A Helical Minibinder for a Bacterial Flagellar Operon Protein

Let's begin with a methionine. It sits on a helix of our target, a bacterial flagellar operon protein of the TIGR03826 family, with a valine on one side and several acidic residues nearby. Facing it is a minibinder of 90 residues. Every structure and outcome here comes from computation, and none has been measured.

Here is the target: MDVRNCKKCRKLFNYIGGQPICPSCLADLEDEFQKVKVYLRENPKATMVMIAEDNEVSVQQIKQWIREERLSFTDDSPVAIECENCGTMIRTGRYCKQCKDKIANNMNEAIKKPTAILAKDKKPTREKERMRFLDKL

And here is the starting binder: NNEKERRKARLKRELEELDQRYLREARRLRRKMKRELYAVLRRADAQEDDDDERFMRQVRRIKARFHRKKRPVRKRYLKERAAIIAKLNQ

Predicted structure:
């Protein structure tokens, strides 16, 4: 039996995999998410700070739902987060389209390049991570 | 080019300051609401009042009042924010 402290409430619980968040806190988190979805239907122009304050959720939690593509916003919504690579404002995911394309192209080019000269081993290449999906979810 | 970037940076700082002002005002209202809700709970406990429906009516009344108080705060904030956004798009 694997017993861990919940990251949200600090109580001990039987951990069976996934996030180290107890089932009670996971249910609360899902309830908060559904509340935010209803709120956004009623307040489609709400800003990030309005959503956070009015629903008593952290801005970081809202950003996480946007990165997970669970929340989406129409073009008239003021809500946006920064692309993690270039800082361009985006409405879903972690990276803008250009940065997703750059990361994919660099991986393809590195895979195809012959190893010409390695005067010294400097640092691990990002190609060894292969499908390190900074742009994937 | 540098002047355009400095203007953009100034307007972004104004947006951040406006957001923080909204947060302060909204949190103040929420704290006042919570204080009133706690006072209702304390009075019910002190009077040994187990009328749950009257308690919930008082809670709903307080929450509705603060919802109405927050509405002009939200409206003013959104209006001022839109004005700054319009300047950024110039």
């Amino acid at each position: 039996m694997d017993v861990r402290n919940c990251k949200k409430c600090r109580k001990l619980f039987n951990y069976i995999g996934g996030q180290p968040i107890c089932p009670s806190c996971l249910a609360d988190l899902e309830d908060e998410f559904q509340k935010v979805k209803v709120y956004l239907r009623e307040n489609p122009k709400a800003t990030m700070v309005m959503i956070a304050e009015d629903n008593e959720v952290s801005v970081q939690q809202i950003k996480q739902w946007i990165r997970e593509e669970r929340l989406s916003f129409t073009d008239d919504s003021p809500v946006a987060i920064e692309c993690e690579n270039c800082g361009t404002m985006i409405r879903t995911g972690r990276y803008c389209k250009q940065c997703k394309d750059k990361i994919a192209n660099n991986m393809n080019e590195a895979i195809k390049k012959p190893t010409a000269i390695l005067a010294k081993d400097k640092k691990p290449t990002r190609e060894k991570e292969r499908m390190r999906f900074l742009d994937k979810l | 080019n540098n002047e355009k970037e400095r203007r953009k940076a100034r307007l972004k700082r104004e947006l951040e300051e406006l957001d923080q002002r909204y947060l302060r005002e909204a949190r103040r209202l929420r704290r006042k609401m919570k204080r009133e809700l706690y006072a209702v709970l304390r009075r019910a406990d002190a009077q040994e009042d187990d009328d749950d429906e009257r308690f919930m009516r008082q809670v709903r009344r307080i929450k509705a009042r603060f919802h109405r108080k927050k509405r002009p705060v939200r409206k003013r904030y959104l209006k001022e924010r839109a004005a700054i956004i319009a300047k950024l798009n110039q």

The target offers a greasy patch, V49 and M50, followed along the helix by E53 and D54, with T47 and E56 in flanking loops. The binder's first helix lays D19, Y22 and L23 against V49 and A26 against E53, while R27, R30 and K34 form salt bridges with E53 or E56. Its second helix brings R74, Y77 and L78 to M50, K70 and R74 to D54, and Y77 and R81 to T47. In each round we alter the best design so far, the parent, and compare the variant with it.

Round one makes Y22K/R74P, which is predicted to diminish binding sharply. In the parent, Y22 covers the target's V49 and M50 and hydrogen-bonds to D54, while R74 touches M50 and pairs with D54. The variant cannot be placed reliably. Lysine lacks the ring's broad face and proline disrupts helices, so either could be responsible. We keep the parent.

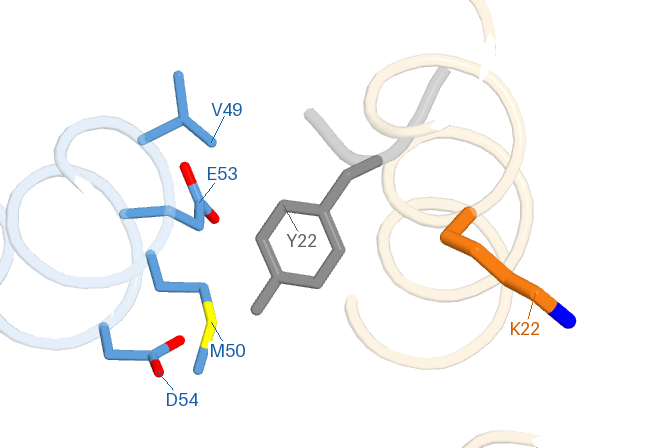
Y22K beside target V49, M50, E53 and D54, with the old side chain gray, the new one orange and the target's residues blue. Throughout, dashed lines are the polar contacts of just the one model drawn; the text follows the consensus of the predictions, so the two can differ.

Round two tries Y22E/L23F, and by the model it is far less likely to bind. Both parent residues rest on the target's V49. Glutamate would bring negative charge near D54, and phenylalanine may crowd the valine, but without a trustworthy structure these remain inferences. Neither is kept.

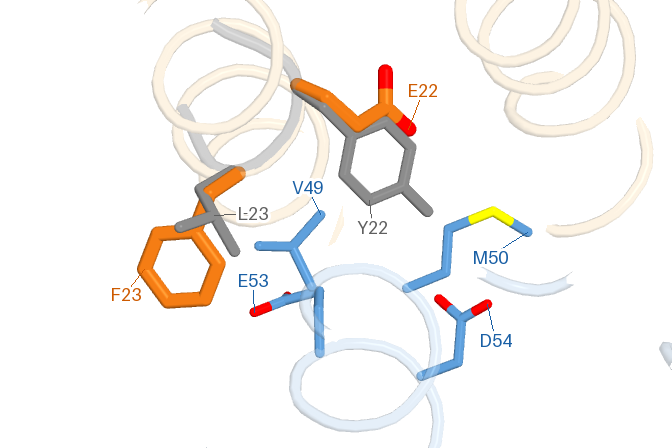
Y22E/L23F with target V49, M50, E53 and D54.

Next comes L23M/K34M/L78F, with a steep predicted fall in binding. The two leucines lie against the target's V49 and M50, and K34 pairs with E56. No convincing complex emerges. The replacements are all hydrophobic, but they change the shape of the packing and remove a charge, and we cannot separate those effects. The parent stays.

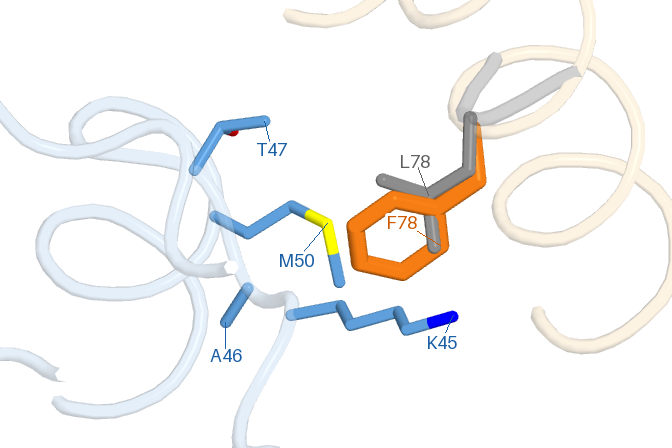
L78F near target K45, A46, T47 and M50.

With R27N/R30H/Y77A in round four, the model again finds binding much less likely. The arginines supply salt bridges to the target's E53 and E56, and Y77 hydrogen-bonds to T47 while covering M50. Shorter, largely uncharged side chains probably cannot do the same work, and the variant has no dependable position on the target. We discard it.

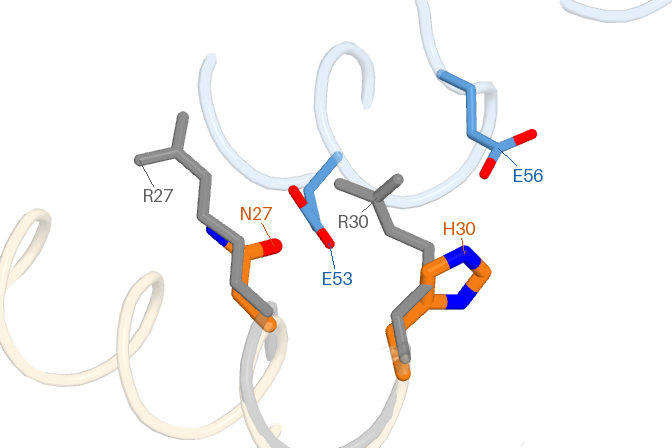
R27N/R30H with target E53 and E56.

Round five, Y22H/R27F, is predicted to diminish binding greatly. Histidine keeps a ring at position 22, but offers a smaller, more polar one to the target's V49 and M50. Phenylalanine cannot replace R27's salt bridge to E53. Either might explain why the binding arrangement becomes uncertain, and the parent remains.

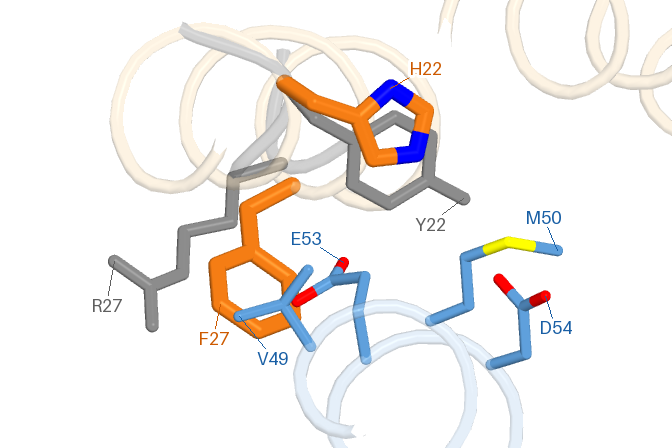
Y22H/R27F with target V49, M50, E53 and D54.

In round six, A26V/R30L leaves predicted binding about where it was. A26 had nestled against the target's E53, and R30 had bridged E53 and E56. Now V26 and L30 only graze E53. The binder shifts, Y22 loses its hydrogen bond to D54, and R74 gains one to the target's N43. So the R30 salt bridges can be spared in at least this setting, perhaps because the shift compensates. With no gain, the parent stands.

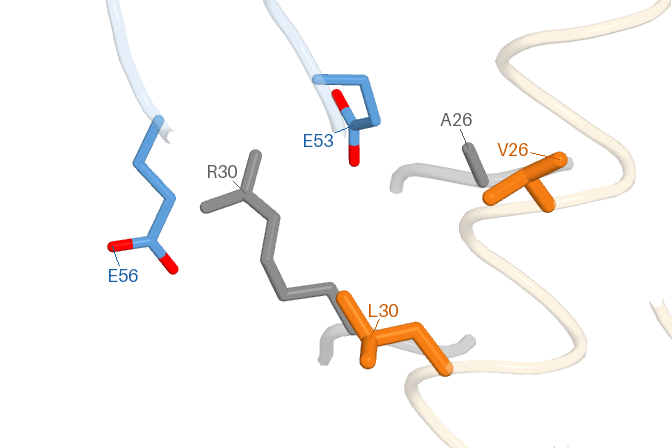
A26V/R30L beside target E53 and E56.

Round seven brings R30K/K70A, which the model considers less likely to bind. Lysine preserves the charge facing the target's E53 and E56, though it lacks arginine's broad hydrogen-bonding head. Alanine removes K70's salt bridge to D54. The variant's placement is unreliable, so the blame is unassigned, and we leave both behind.

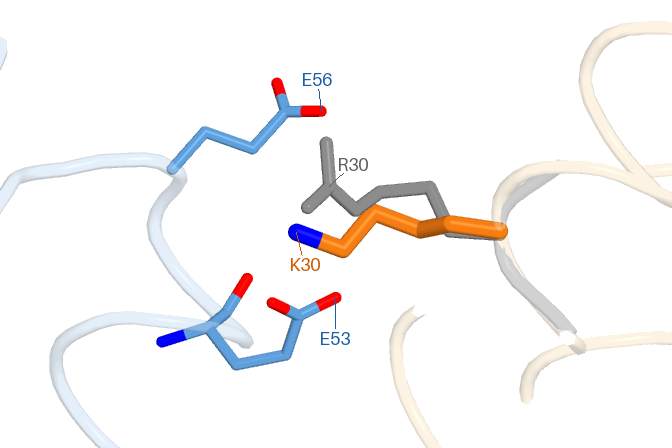
R30K facing target E53 and E56.

Round eight makes D19N/R74N, and this is predicted to boost binding. N19 only brushes the target's V49, where D19 had packed. N74 still lies against M50 but gives up arginine's salt bridge to D54, and as the binder shifts, Y22 loses its hydrogen bond to D54 too. Those losses hardly explain a gain. Possibly the smaller residue lets the helices settle better, since in the new arrangement R30 hydrogen-bonds to the backbone of E53. This variant becomes the parent.

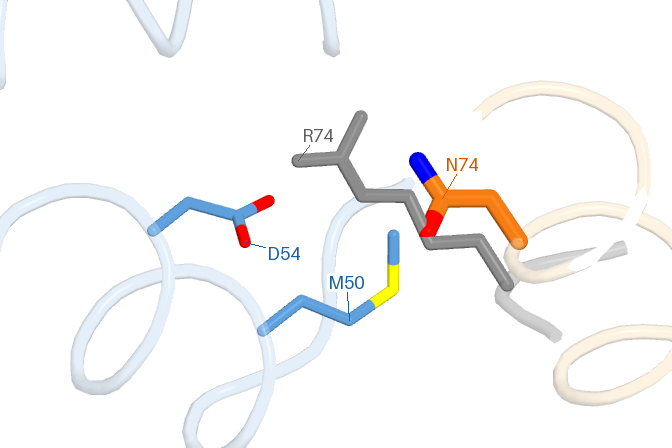
R74N beside target M50 and D54.

For A26S/R30P/N74S, in round nine, predicted binding drops heavily. A26 and R30 meet the target's E53, and N74 meets M50. Proline within the first helix is a natural suspect, as it removes the salt bridges and a backbone hydrogen-bond donor at once. But the serines come with it, and there is no credible complex to inspect. We keep the parent.

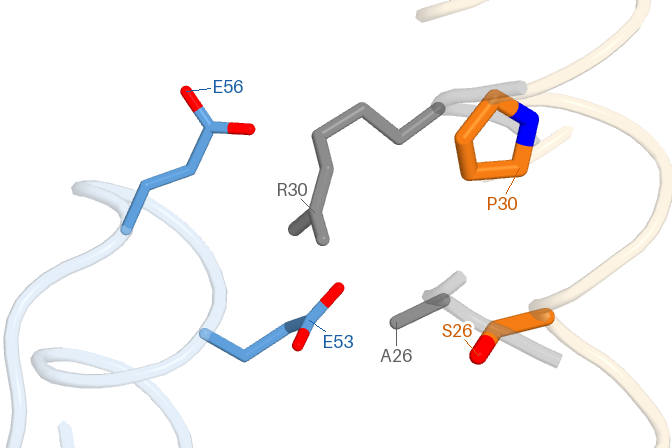
A26S/R30P with target E53 and E56.

Round ten pairs Y22M/R30K and is much less likely to bind, by the model. These look like gentle substitutions, one staying hydrophobic and the other positive. Yet flexible methionine may not cover the target's V49 and M50 as a flat ring does, and lysine may not hold E53 and E56 together. The model cannot settle on a placement, and neither is retained.

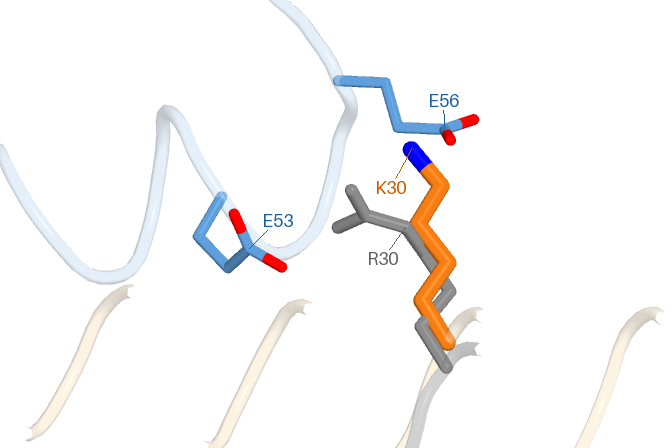
R30K beside target E53 and E56.

R30Y/K70S, in round eleven, is predicted to diminish binding severely. It takes a positive charge from each helix, one serving the target's E53 and E56 and the other D54. Hydroxyl groups are plausibly poor stand-ins against so acidic a surface, and no reliable complex forms. The parent is unchanged.

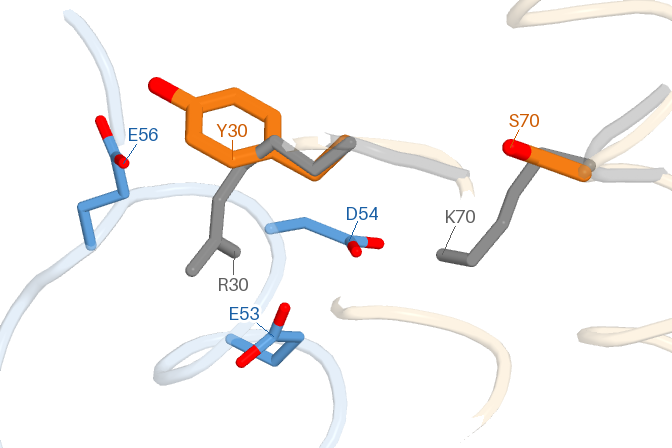
R30Y/K70S with target E53, D54 and E56.

Round twelve tests A26E/R30H, and the model makes binding far less likely. Where a small alanine touched the target's E53, glutamate would bring bulk and a like charge, just as the neighboring arginine's salt bridges disappear. Repulsion is a reasonable guess, though the structure is too uncertain to show it. We set this aside.

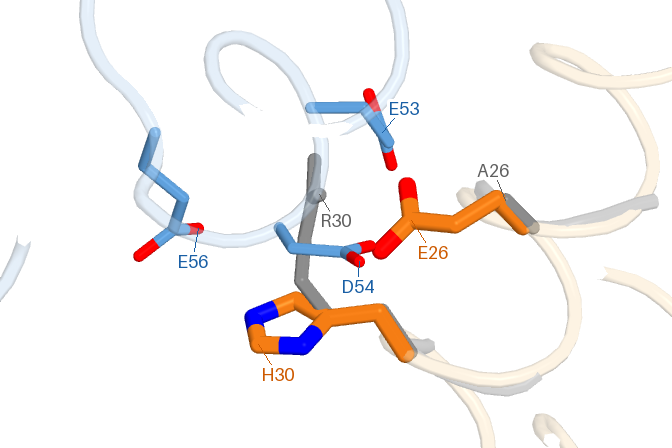
A26E/R30H with target E53, D54 and E56.

In round thirteen, R30M/L78M brings a large predicted loss of binding. Methionine has much of arginine's length but no charge for the target's E53 and E56, and at 78 it replaces a branched contact with M50 by a more flexible one. The variant has no clear placement. Since leucine at 30 was tolerated earlier, lost charge may not be the whole story. The parent stays.

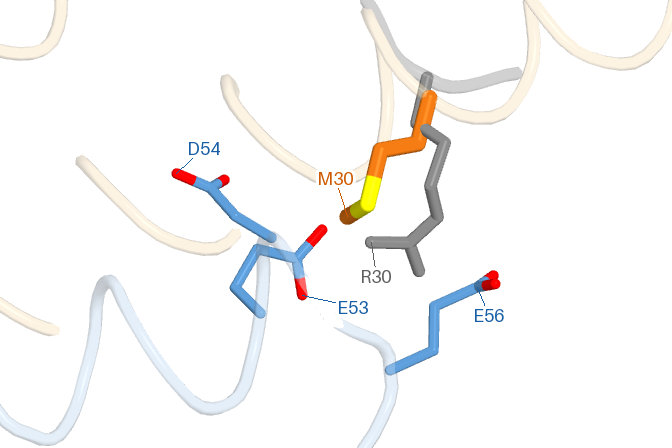
R30M near target E53, D54 and E56.

Round fourteen, K34Q/K70T, is predicted to diminish binding markedly. These lysines pair with the target's E56 and D54, respectively, and both replacements are polar but neutral. R30 is still present, yet the model cannot dock the variant with confidence. That suggests at least one of the lysines matters, and we keep both.

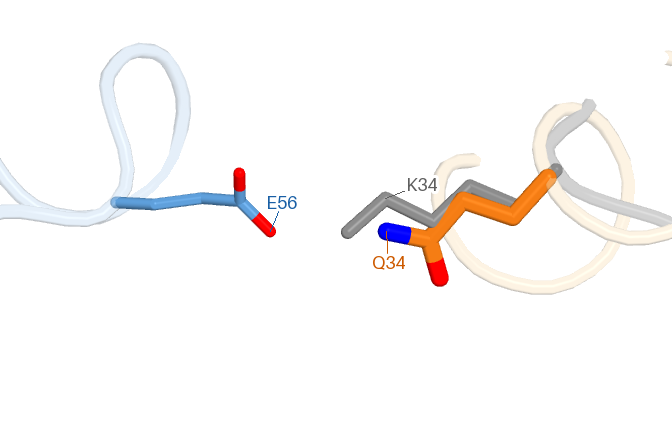
K34Q opposite target E56.

With L23Q/R30E in round fifteen, the binder is far less likely to bind, by the model. L23 had rested on the target's V49 and E53, and R30 had held E53 and E56. Now the binder sits differently, with Q23 skimming the target's T88 and E30 pairing with its K102. A reversed charge and a lost hydrophobic contact probably make the original site unattractive. We stay with the parent.

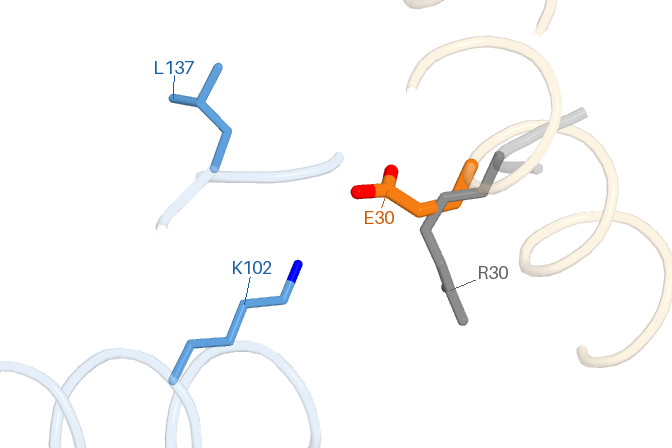
R30E with target K102 and L137, the earlier binder overlaid on the new pose.

Round sixteen makes R30A/Y77F, and predicted binding falls a long way. Alanine strips away the side chain that reaches the target's E53 and E56. Phenylalanine keeps the ring that lies on T47 and M50 and drops only the hydroxyl. The first is the bigger chemical change, but with no dependable structure we cannot clear the second. Neither goes forward.

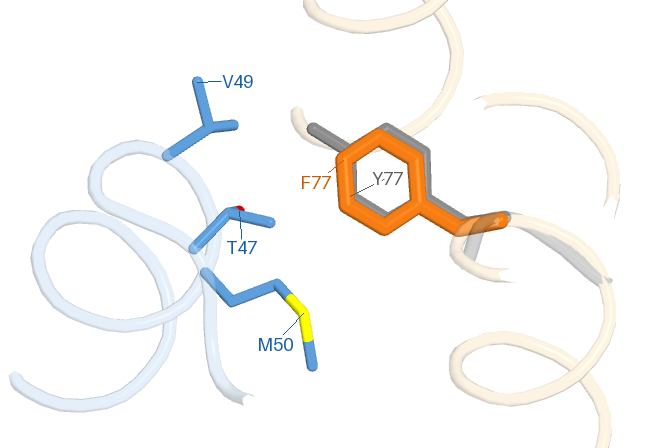
Y77F beside target T47, V49 and M50.

Round seventeen tries N74D/Y77T, with little predicted change in binding. D74 loses asparagine's packing on the target's M50 and sits close to the like-charged D54. T77 keeps the M50 contact but loses T47. Meanwhile Y22 gains packing on E53 and regains its hydrogen bond to D54, and R30 trades its E56 salt bridge for one with D54. Those adjustments may offset the costs. The parent holds its place.

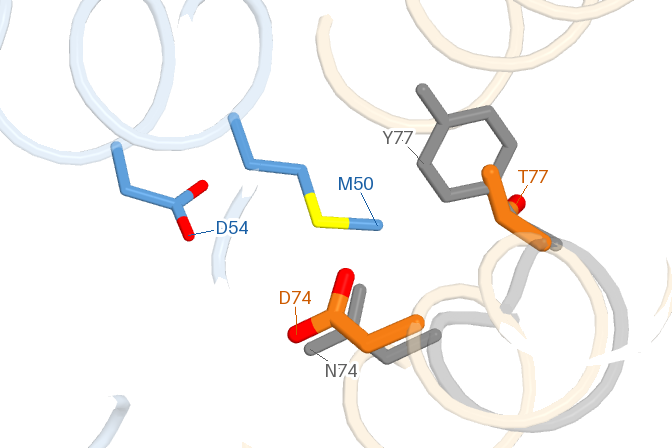
N74D/Y77T with target M50 and D54.

In round eighteen, K4R/N19D makes binding more likely, by the model. Position 4 has no lasting contact with the target as either residue. The restored D19 packs against the target's V49, which N19 had only brushed, while the binder shifts and R27 loses some packing on E53. Closer contact with V49 may help, although K4R could act indirectly. This is our new parent, and it shows that the design can do well with N74 and without N19.

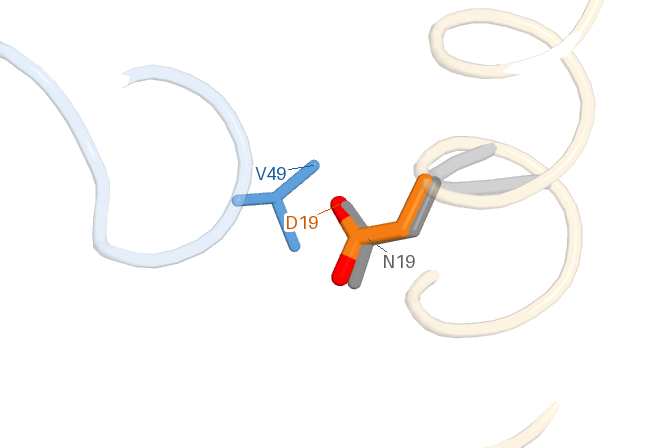
N19D next to target V49.

Round nineteen makes N2S/K75A/R81H, which is predicted to boost binding. Positions 2 and 75 make no sustained contact with the target before or after, and H81 rests on the target's T47 just as R81 did. A compact ring may suit that neutral threonine, but the contacts do not account for the gain, and no substitution can claim it alone. All three are carried forward.

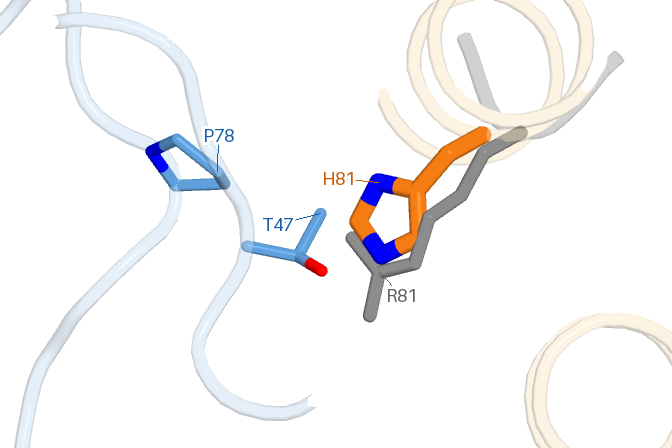
R81H with target T47 and P78.

That gives us the best design of the run. It differs from the start by N2S/K4R/R74N/K75A/R81H, has a confidently modelled interface, and is predicted to be far more likely to bind.

Here is its sequence: NSERERRKARLKRELEELDQRYLREARRLRRKMKRELYAVLRRADAQEDDDDERFMRQVRRIKARFHRKKRPVNARYLKEHAAIIAKLNQ

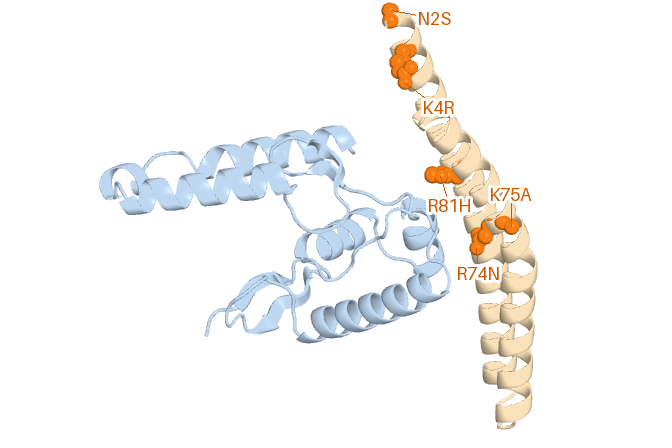
The final complex, with the target pale blue, the binder pale orange and the side chains that differ from the start as orange spheres.

So what does this target want? The predictions favor a covered hydrophobic patch, with the binder's Y22 ring over V49 and M50, leucines at 23 and 78, and D19 against V49. Every variant replacing Y22 fares much worse, though always with another substitution present. Along the target's acidic edge, they favor long, positive side chains: R27 for E53, R30 for E53 and E56, K34 for E56 and K70 for D54, with a small A26 tucked against E53. The best design also places a compact, neutral N74 on M50, and Y77 and H81 on T47, although 74 and 77 show some latitude.

The predictions argue against prolines in these helices, acidic residues facing E53, and stripping several positive charges from the acidic edge. They also caution against simply collecting salt bridges, because the best design does without the one R74 first made to the target's D54.